The target is a bacterial rhodanese domain-containing protein.

Target sequence: MITDATKNIRIVSTPEPEDLIIDVRHPSEVEELPLPLDTSIILQIPFFTLLEKLHELNPSQNYLIYCDKGVMSRLQANILWEKGFHKVGILKSPIN

Starting nanobody, numbered sequentially along the chain: EVQLVESGGGLVQAGGSLRLSCVASGISIRNLFLAWYRQPPGNERDWVATIYRDITDYADSVKGRFTVSRDNAKNTLYLQMNSLEPEDTATYYCWDEEREIWGQGTLVTVSS

In silico complex, binder last:
């Protein structure tokens, strides 16, 4: 759950064409269950490496953060927002 | 070698409070993604809370009653549990998200 109501971080079930997906799952989770989104560009950036790779990301780009249960994706989206990624959103897991 | 050791569990009456500790060794907890999970008797482990630096998040069932925090000087993660209910009875585990390491667990029993 988003803890600060002043942050407007969107939660969506379906990506728009301009959205890039960042799959932040641990590599072990990706290995077990590859993300089955055929029509979207997916960047695999494990949650524990994301801060180190911020310089490779464009803050003006629409990103959707994904994980299976929503816990890590919410945490990472909040971190990105604090770092100036104000177009970041959360991709809701189809399983949850 | 990285280890997580929980303590502070016990028997408590409904409405009571407990503070769990998870002491880390072999690594500083300062920048770790750490979580508390719990496993009720005969059930799977359920997520309780996560902390990274100043950012915390909680399961809906514990929000407002439980608080996760850390003390970097003692290399210790805490879970303050207030207004305990019998449904909170479980073995509580701390979890290092990146290294995928569990502690041994500490049992909390809440009697009605």
């Amino acid at each position: 759950m988003i803890t600060d109501a002043t942050k407007n971080i969107r939660i969506v079930s379906t990506p728009e064409p301009e959205d890039l997906i960042i799959d932040v799952r641990h590599p072990s989770e990706v290995e077990e269950l590859p993300l089955p989104l055929d029509t979207s560009i997916i960047l695999q950036i494990p949650f524990f490496t994301l801060l180190e790779k911020l310089h490779e990301l464009n803050p003006s780009q629409n990103y959707l953060i994904y994980c299976d249960k929503g816990v890590m994706s919410r945490l990472q989206a909040n971190i990105l927002w604090e770092k100036g990624f104000h177009k970041v959103g959360i991709l809701k897991s189809p399983i949850n | 070698e990285v280890q997580l050791v929980e303590s502070g569990g016990g028997l408590v009456q409904a409405g009571g409070s407990l503070r769990l500790s998870c002491v880390a060794s072999g690594i500083s907890i300062r920048n770790l993604f750490l979580a508390w999970y719990r496993q009720p008797p005969g059930n799977e482990r359920d997520w309780v809370a996560t902390i990274y630096r100043d950012i915390t998040d909680y399961a809906d069932s514990v929000k407002g009653r439980f608080t996760v925090s850390r003390d970097n000087a003692k290399n210790t993660l805490y879970l303050q549990m207030n207004s305990l209910e019998p449904e909170d009875t479980a073995t509580y585990y701390c979890w290092d998200e990146e290294r995928e390491i569990w502690g041994q667990g500490t049992l909390v029993t809440v009697s009605s």

All structures and binding outcomes here were predicted by modelling, and none was measured.

With D57L/E97T in place, predicted binding was far weaker than for the starting design, which served as the reference. The binder's Asp57, in CDR2, had formed a salt bridge with target Arg74 and a hydrogen bond to the backbone of target Met1. Its Glu97, in CDR3, had rested against target Phe47 and Met72. Leucine cannot supply those polar bonds and threonine has less reach, but the mutant had no reliable pose to show which mattered.

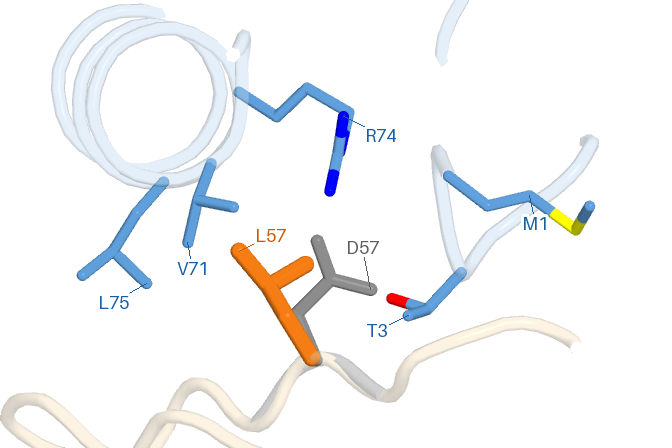
D57L laid onto the reference pose near target Met1 and Arg74, with the old side chain gray, the new one orange and target residues blue. Dashes in these pictures mark polar contacts in a single prediction; a bond that most other predictions lack is treated as absent in the text.

According to the prediction, the F33I/Y52F/D57A mutant bound much worse than the reference. The binder's Phe33, in CDR1, had lain against target Phe47, Met72 and Leu75, and its Tyr52, in CDR2, against target Leu51, Leu75 and Ile79. Both replacements stayed hydrophobic, while alanine gave up the bridge to target Arg74 and offered little surface in return. The loss could not be assigned to one swap.

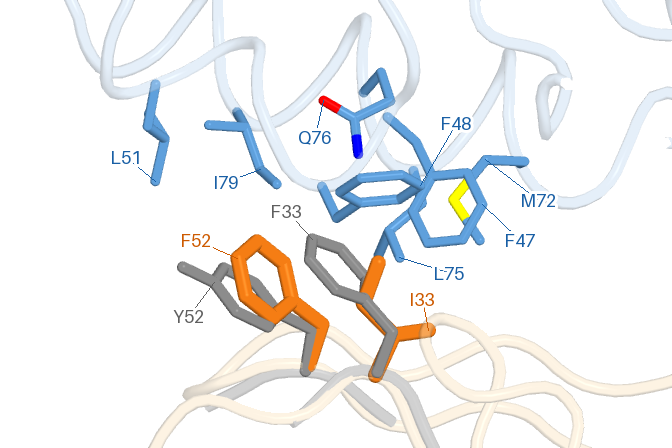
F33I and Y52F laid onto the reference pose, with target Phe47, Leu51, Met72 and Leu75.

As a result of I55N/T56S, a great deal of predicted affinity was lost. In the binder's CDR2, Ile55 had covered target Leu75 and Ile79, whereas Thr56 had no lasting contact. Setting a polar amide against two aliphatic side chains seemed the likelier problem, although the model could not place the mutant reliably.

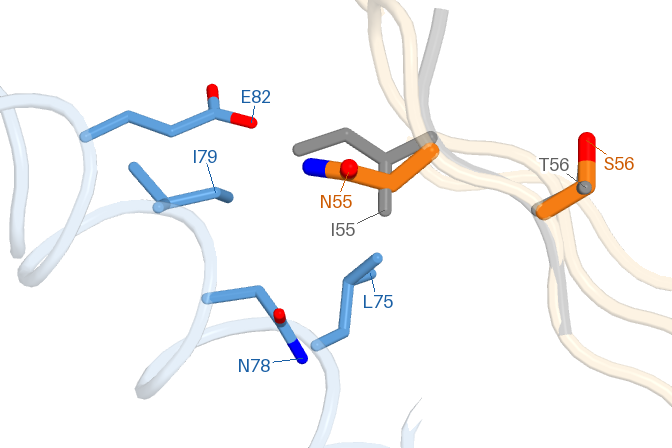
I55N and T56S overlaid on the reference pose beside target Leu75 and Ile79.

Carrying F33Q/T56I, the binder was expected to attach far less firmly. Glutamine replaced the ring that had met target Phe47, Met72 and Leu75, and a polar group would be a poor partner for that greasy patch. The binder's Thr56 had no steady contact to lose, though an effect on loop shape remained possible.

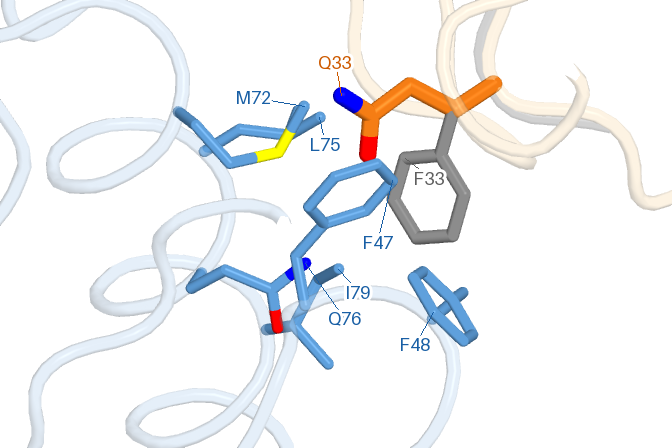
F33Q overlaid on the reference pose beside target Phe47, Met72 and Leu75.

The computed effect of F33I/E97D was a large drop in binding. Both binder positions had touched target Phe47 and Met72, and both side chains became smaller. Aspartate keeps glutamate's charge but has one less methylene to lay against nonpolar neighbors. The pair may have left this patch poorly covered, but no dependable pose emerged.

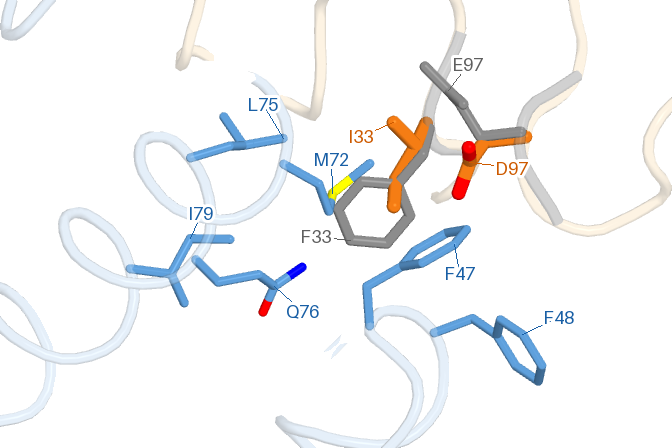
F33I and E97D set on the reference pose, with target Phe47 and Met72.

What Y52N/I55V/E97S did to predicted binding was weaken it severely. The binder's Tyr52 and Ile55 had shared target Leu75 and Ile79, while its Glu97 had reached target Phe47 and Met72. Every replacement was smaller than the original, so lost packing on both patches was a plausible cause.

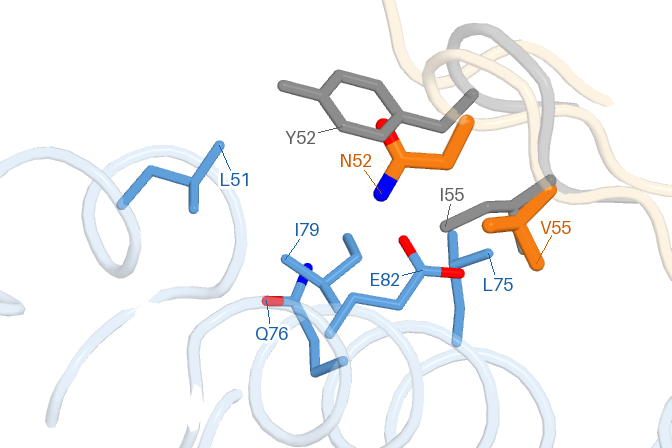
Y52N and I55V set on the reference pose, with target Leu51, Leu75 and Ile79.

With Y52W/E100I in place, modelled binding was much weaker than for the reference. Tryptophan put a larger ring where the binder's Tyr52 had fitted against target Leu51, Leu75 and Ile79. In CDR3, Glu100 had leaned on target His26 and hydrogen-bonded to target Ser28, a bond that an isoleucine side chain cannot make. Crowding or the missing bond could have been responsible.

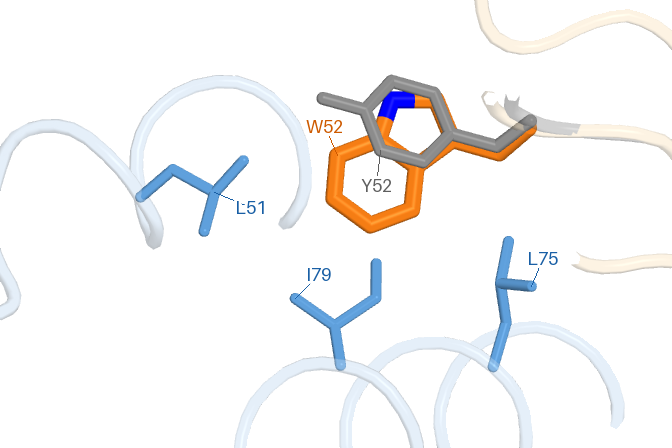
Y52W laid onto the reference pose among target Leu51, Leu75 and Ile79.

The F33E/D57R/E97W mutant was predicted to bind far worse than the reference. It brought a carboxylate to the hydrophobic patch around target Met72, turned the partner of target Arg74 into a like charge, and put a bulky ring beside target Phe47. Any of these might have disrupted the interface, and the complex was too uncertain to tell.

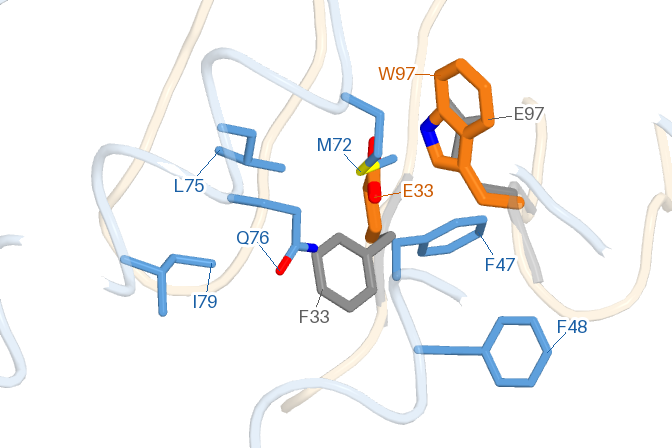
E97W and F33E laid onto the reference pose near target Phe47, Met72 and Leu75.

Through F33K/E98L/E100I, much of the computed affinity was lost. The binder's Glu98, in CDR3, had lain against target Phe47 and Phe48, with a backbone hydrogen bond to target His26. Leucine could in principle suit those rings. However, the mutant also placed a charged lysine at the hydrophobic patch and removed the side chain bonded to target Ser28, so leucine's own effect was unknown.

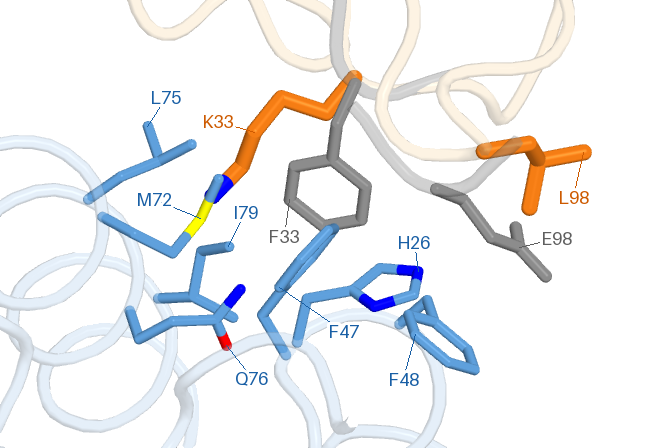
E98L and F33K overlaid on the reference pose, with target His26, Phe47 and Phe48.

Carrying R53E/D57L, the binder was predicted to attach more firmly, and this mutant became the reference. The binder's Leu57 traded aspartate's polar bonds for packing against target Arg74 and Leu75, and its Ile55 gained contacts with target Asn78 and Glu82. Arginine has an aliphatic stalk that a leucine can lie along, so the salt bridge appeared dispensable. Binder position 53, in CDR2, made no steady contact before or after, leaving its share unexplained. Since D57L had also been in the first mutant, its accompanying swap evidently mattered.

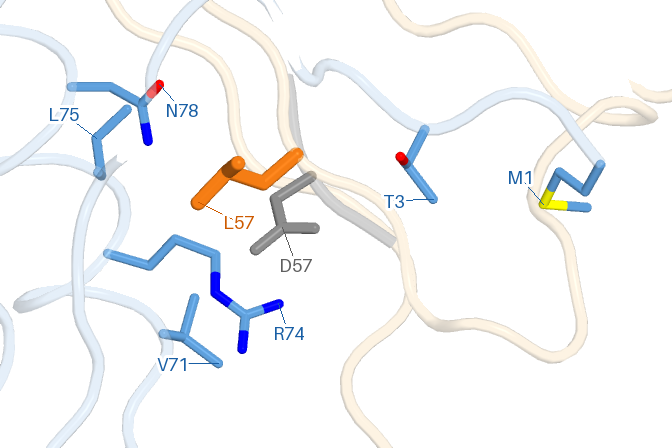
D57L with target Met1, Arg74 and Leu75.

The predicted effect of Y52D/E98Q was a steep fall in binding. Aspartate put a short, charged group where the binder's ring had covered target Leu51, Leu75 and Ile79. Glutamine kept the length of the binder's Glu98 beside target Phe47 and Phe48 but removed its charge. Y52D was chemically the harsher swap, though neither was tested alone.

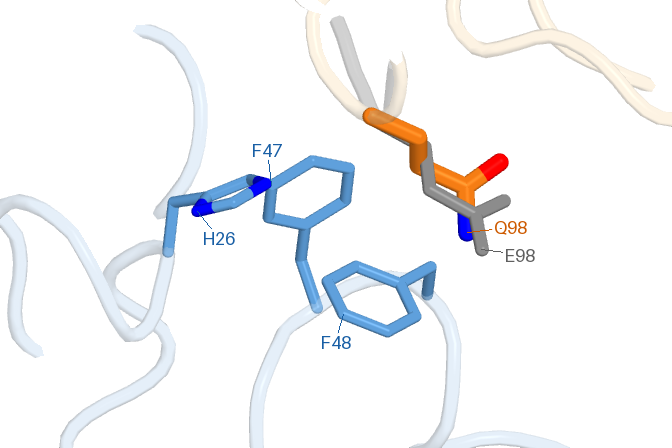
E98Q overlaid on the reference pose near target His26, Phe47 and Phe48.

What F33N/I55Y/E100D did to modelled binding was weaken it greatly. Asparagine removed a hydrophobic ring from the patch around target Met72. Tyrosine added bulk where the binder's Ile55 had nestled against target Leu75, Asn78, Ile79 and Glu82, and aspartate shortened the reach toward target Ser28. Without a trustworthy pose, all three remained suspects.

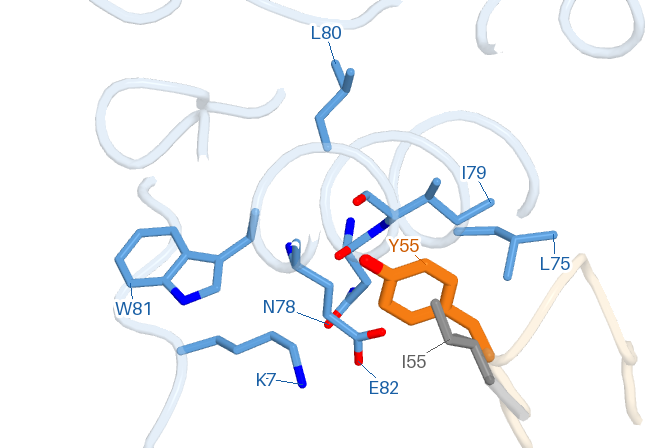
I55Y set on the reference pose near target Leu75, Asn78, Ile79 and Glu82.

With T50Y/I55L/E100T in place, predicted binding was far weaker than for the reference. The binder's Thr50, in CDR2, had only grazed target Val71 and Leu75, and tyrosine may have been too large for that gap. Leucine was a mild change at binder position 55, while the short threonine at 100 may have failed to reach target His26 and Ser28.

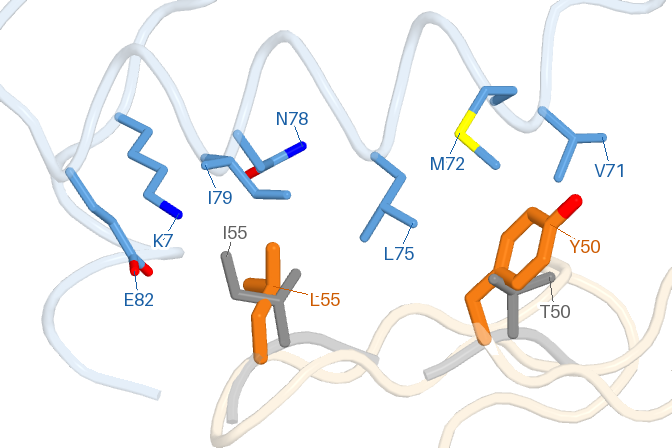
I55L and T50Y with target Val71, Leu75, Asn78 and Ile79.

According to the prediction, Y52F/I55L bound better than the reference, and both swaps were carried forward. The binder's Phe52 kept target Leu51 and Ile79 but no longer reached Leu75. Its Leu55 kept target Leu75, Asn78 and Ile79 while letting go of Glu82. No new contact explained the gain. Shedding a hydroxyl near nonpolar residues and changing the aliphatic branching may have given a more comfortable fit.

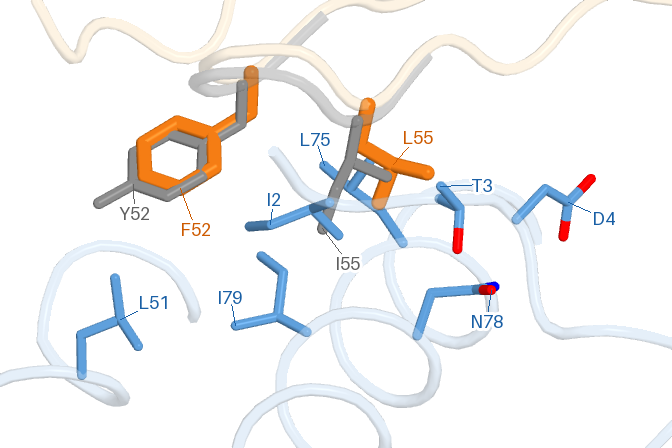
I55L and Y52F with target Leu51, Leu75, Asn78 and Ile79.

As a result of F33Y/D54L/E100Y, predicted affinity was lost, and the reference stayed unchanged. The binder's Tyr33 hydrogen-bonded to target Gln76 but lost the contact with target Phe48 that Phe33 had made in the reference. Its Leu54, at a previously uninvolved CDR2 position, brushed target Ile2. Its Tyr100 kept target His26 and Ser28 and added a hydrogen bond to Glu29, while framework Lys63 formed a salt bridge with target Asp4. Extra polar bonds thus did not ensure a gain. Burying the Tyr33 hydroxyl or losing the binder's Asp54 may have cost more.

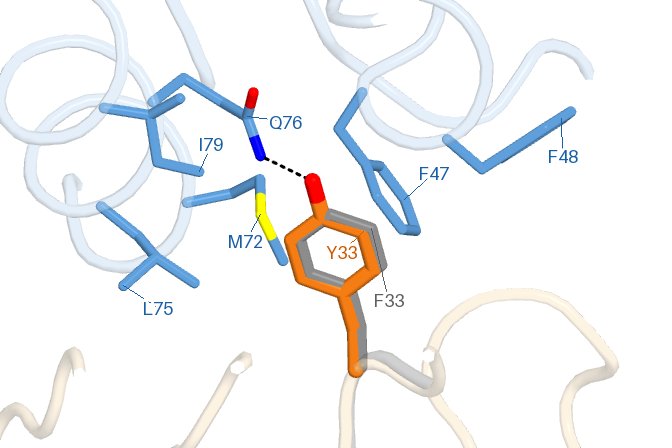
F33Y with target Phe47, Phe48, Met72 and Gln76.

Carrying N31D/T50I/T56A, the binder was expected to attach more firmly, and this became the new reference. Its Ile50 sat against target Val71 and Leu75, which threonine had only skimmed. Isoleucine is branched like threonine but nonpolar and a little longer, so it plausibly filled the gap without tyrosine's bulk. The binder's Ala56 lightly touched target Thr3, and position 31, in CDR1, still had no steady contact. T50I offered the clearest explanation but was not isolated.

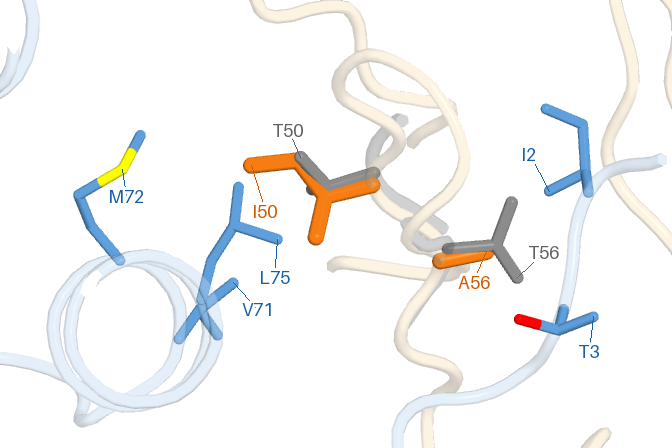
T50I and T56A with target Thr3, Val71 and Leu75.

The computed effect of I51V/L57R was a sharp reduction in binding. The binder's Ile51, in CDR2, had no regular contact with the target, but its Leu57 had lain against target Arg74 and Leu75. Arginine there would face another positive charge. Repulsion would fit both mutants that carried the binder's Arg57, although neither gave a reliable pose.

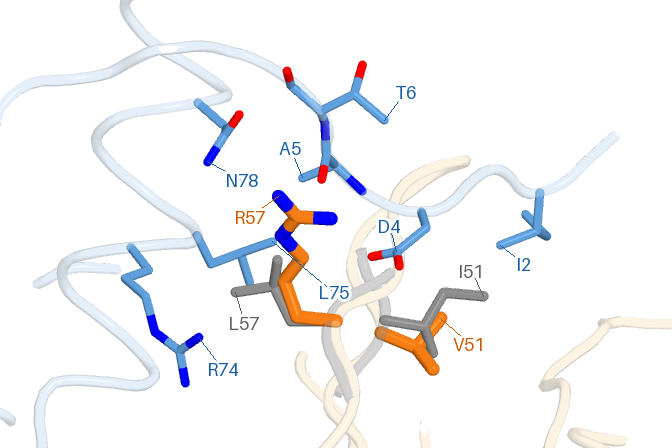
L57R and I51V laid onto the reference pose near target Asp4, Arg74 and Leu75.

What F33M/A56K/E98D did to predicted binding was weaken it drastically. Methionine kept binder position 33 hydrophobic but more flexible, and lysine put a long, charged chain near target Thr3. Aspartate shortened the side chain lying on target Phe47 and Phe48, possibly loosening CDR3. The old contacts did not single out a cause.

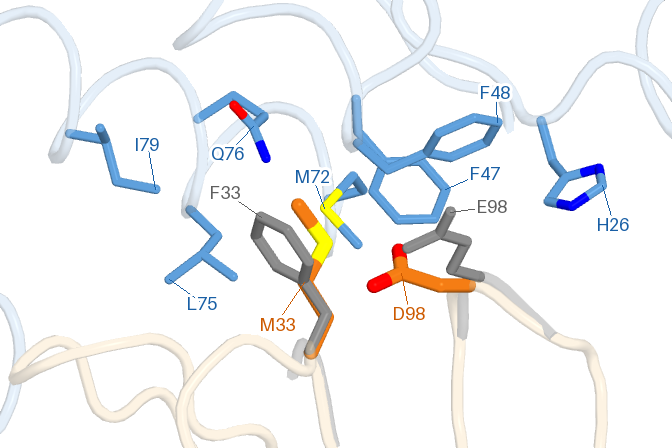
F33M and E98D laid onto the reference pose, with target His26, Phe47, Phe48 and Met72.

With F33I/E100Y in place, predicted binding was stronger than for the reference, and both swaps were kept. The binder's Ile33 retained target Phe47, Met72 and Leu75 but gave up Phe48. Its Tyr100 lay against target His26 and hydrogen-bonded to His26, Ser28 and Glu29, where glutamate had bonded only to Ser28. Removing an acid near target Glu29 may also have helped. Elsewhere, the binder's Phe52 regained target Leu75, its Leu55 reached target Ile2, and its Leu57 reached target Asp4. Both swaps had appeared in poorer mutants, so their value seemed to depend on the surrounding sequence.

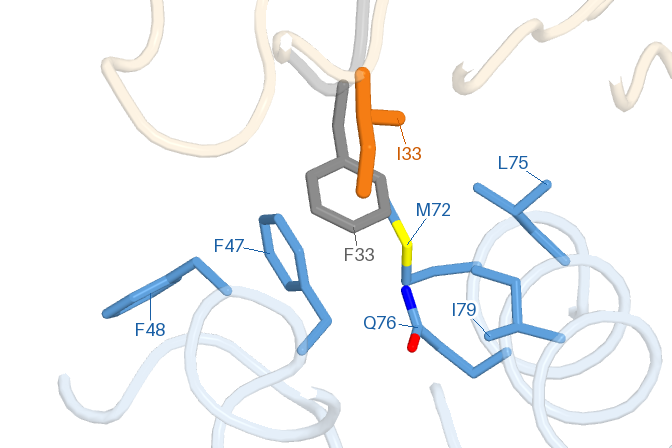
F33I with target Phe47, Phe48, Met72 and Leu75.

That mutant was the best design overall. It carried N31D/F33I/T50I/Y52F/R53E/I55L/T56A/D57L/E100Y, had a confidently modelled interface, and was predicted to bind far better than the start.

Final sequence: EVQLVESGGGLVQAGGSLRLSCVASGISIRDLILAWYRQPPGNERDWVAIIFEDLALYADSVKGRFTVSRDNAKNTLYLQMNSLEPEDTATYYCWDEERYIWGQGTLVTVSS

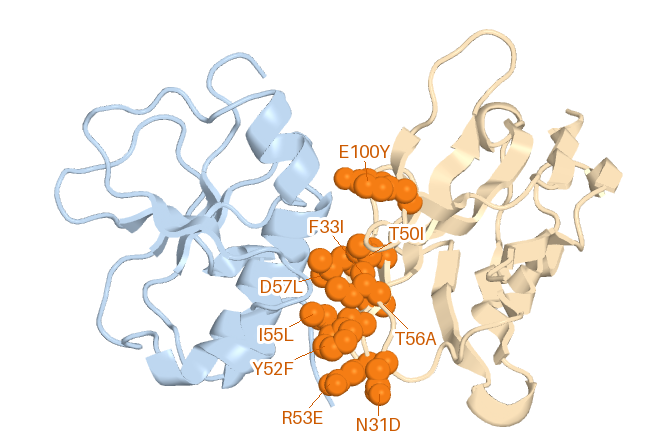
The whole final complex, with the target pale blue, the binder pale orange and side chains that differ from the start as orange spheres.

Taken together, the predictions favored close hydrophobic cover of the target helix bearing Val71, Met72, Leu75 and Ile79, with Leu75 at the center. The binder supplied isoleucine at 33 and 50, phenylalanine at 52 and leucine at 55 and 57, while its framework Trp47 rested on target Val71. Target Arg74 was met by the binder's Leu57 and a backbone hydrogen bond involving its Tyr58. Around this core, the predictions favored tyrosine at binder position 100 to bond with target His26, Ser28 and Glu29, and the binder's Lys63 paired with target Asp4. The binder's Glu97 and Glu98 covered target Phe47, Met72 and Phe48. Every mutant that replaced either fared far worse in the models, even though Glu97 ended up near the like charge of target Glu29.

The predictions disfavored polar or charged side chains at binder positions 33 and 52, asparagine at 55, bulkier rings at 50, 52 and 55, arginine at 57, and short or purely aliphatic residues at 100. Because every swap came with others, these preferences remained inferences from combinations.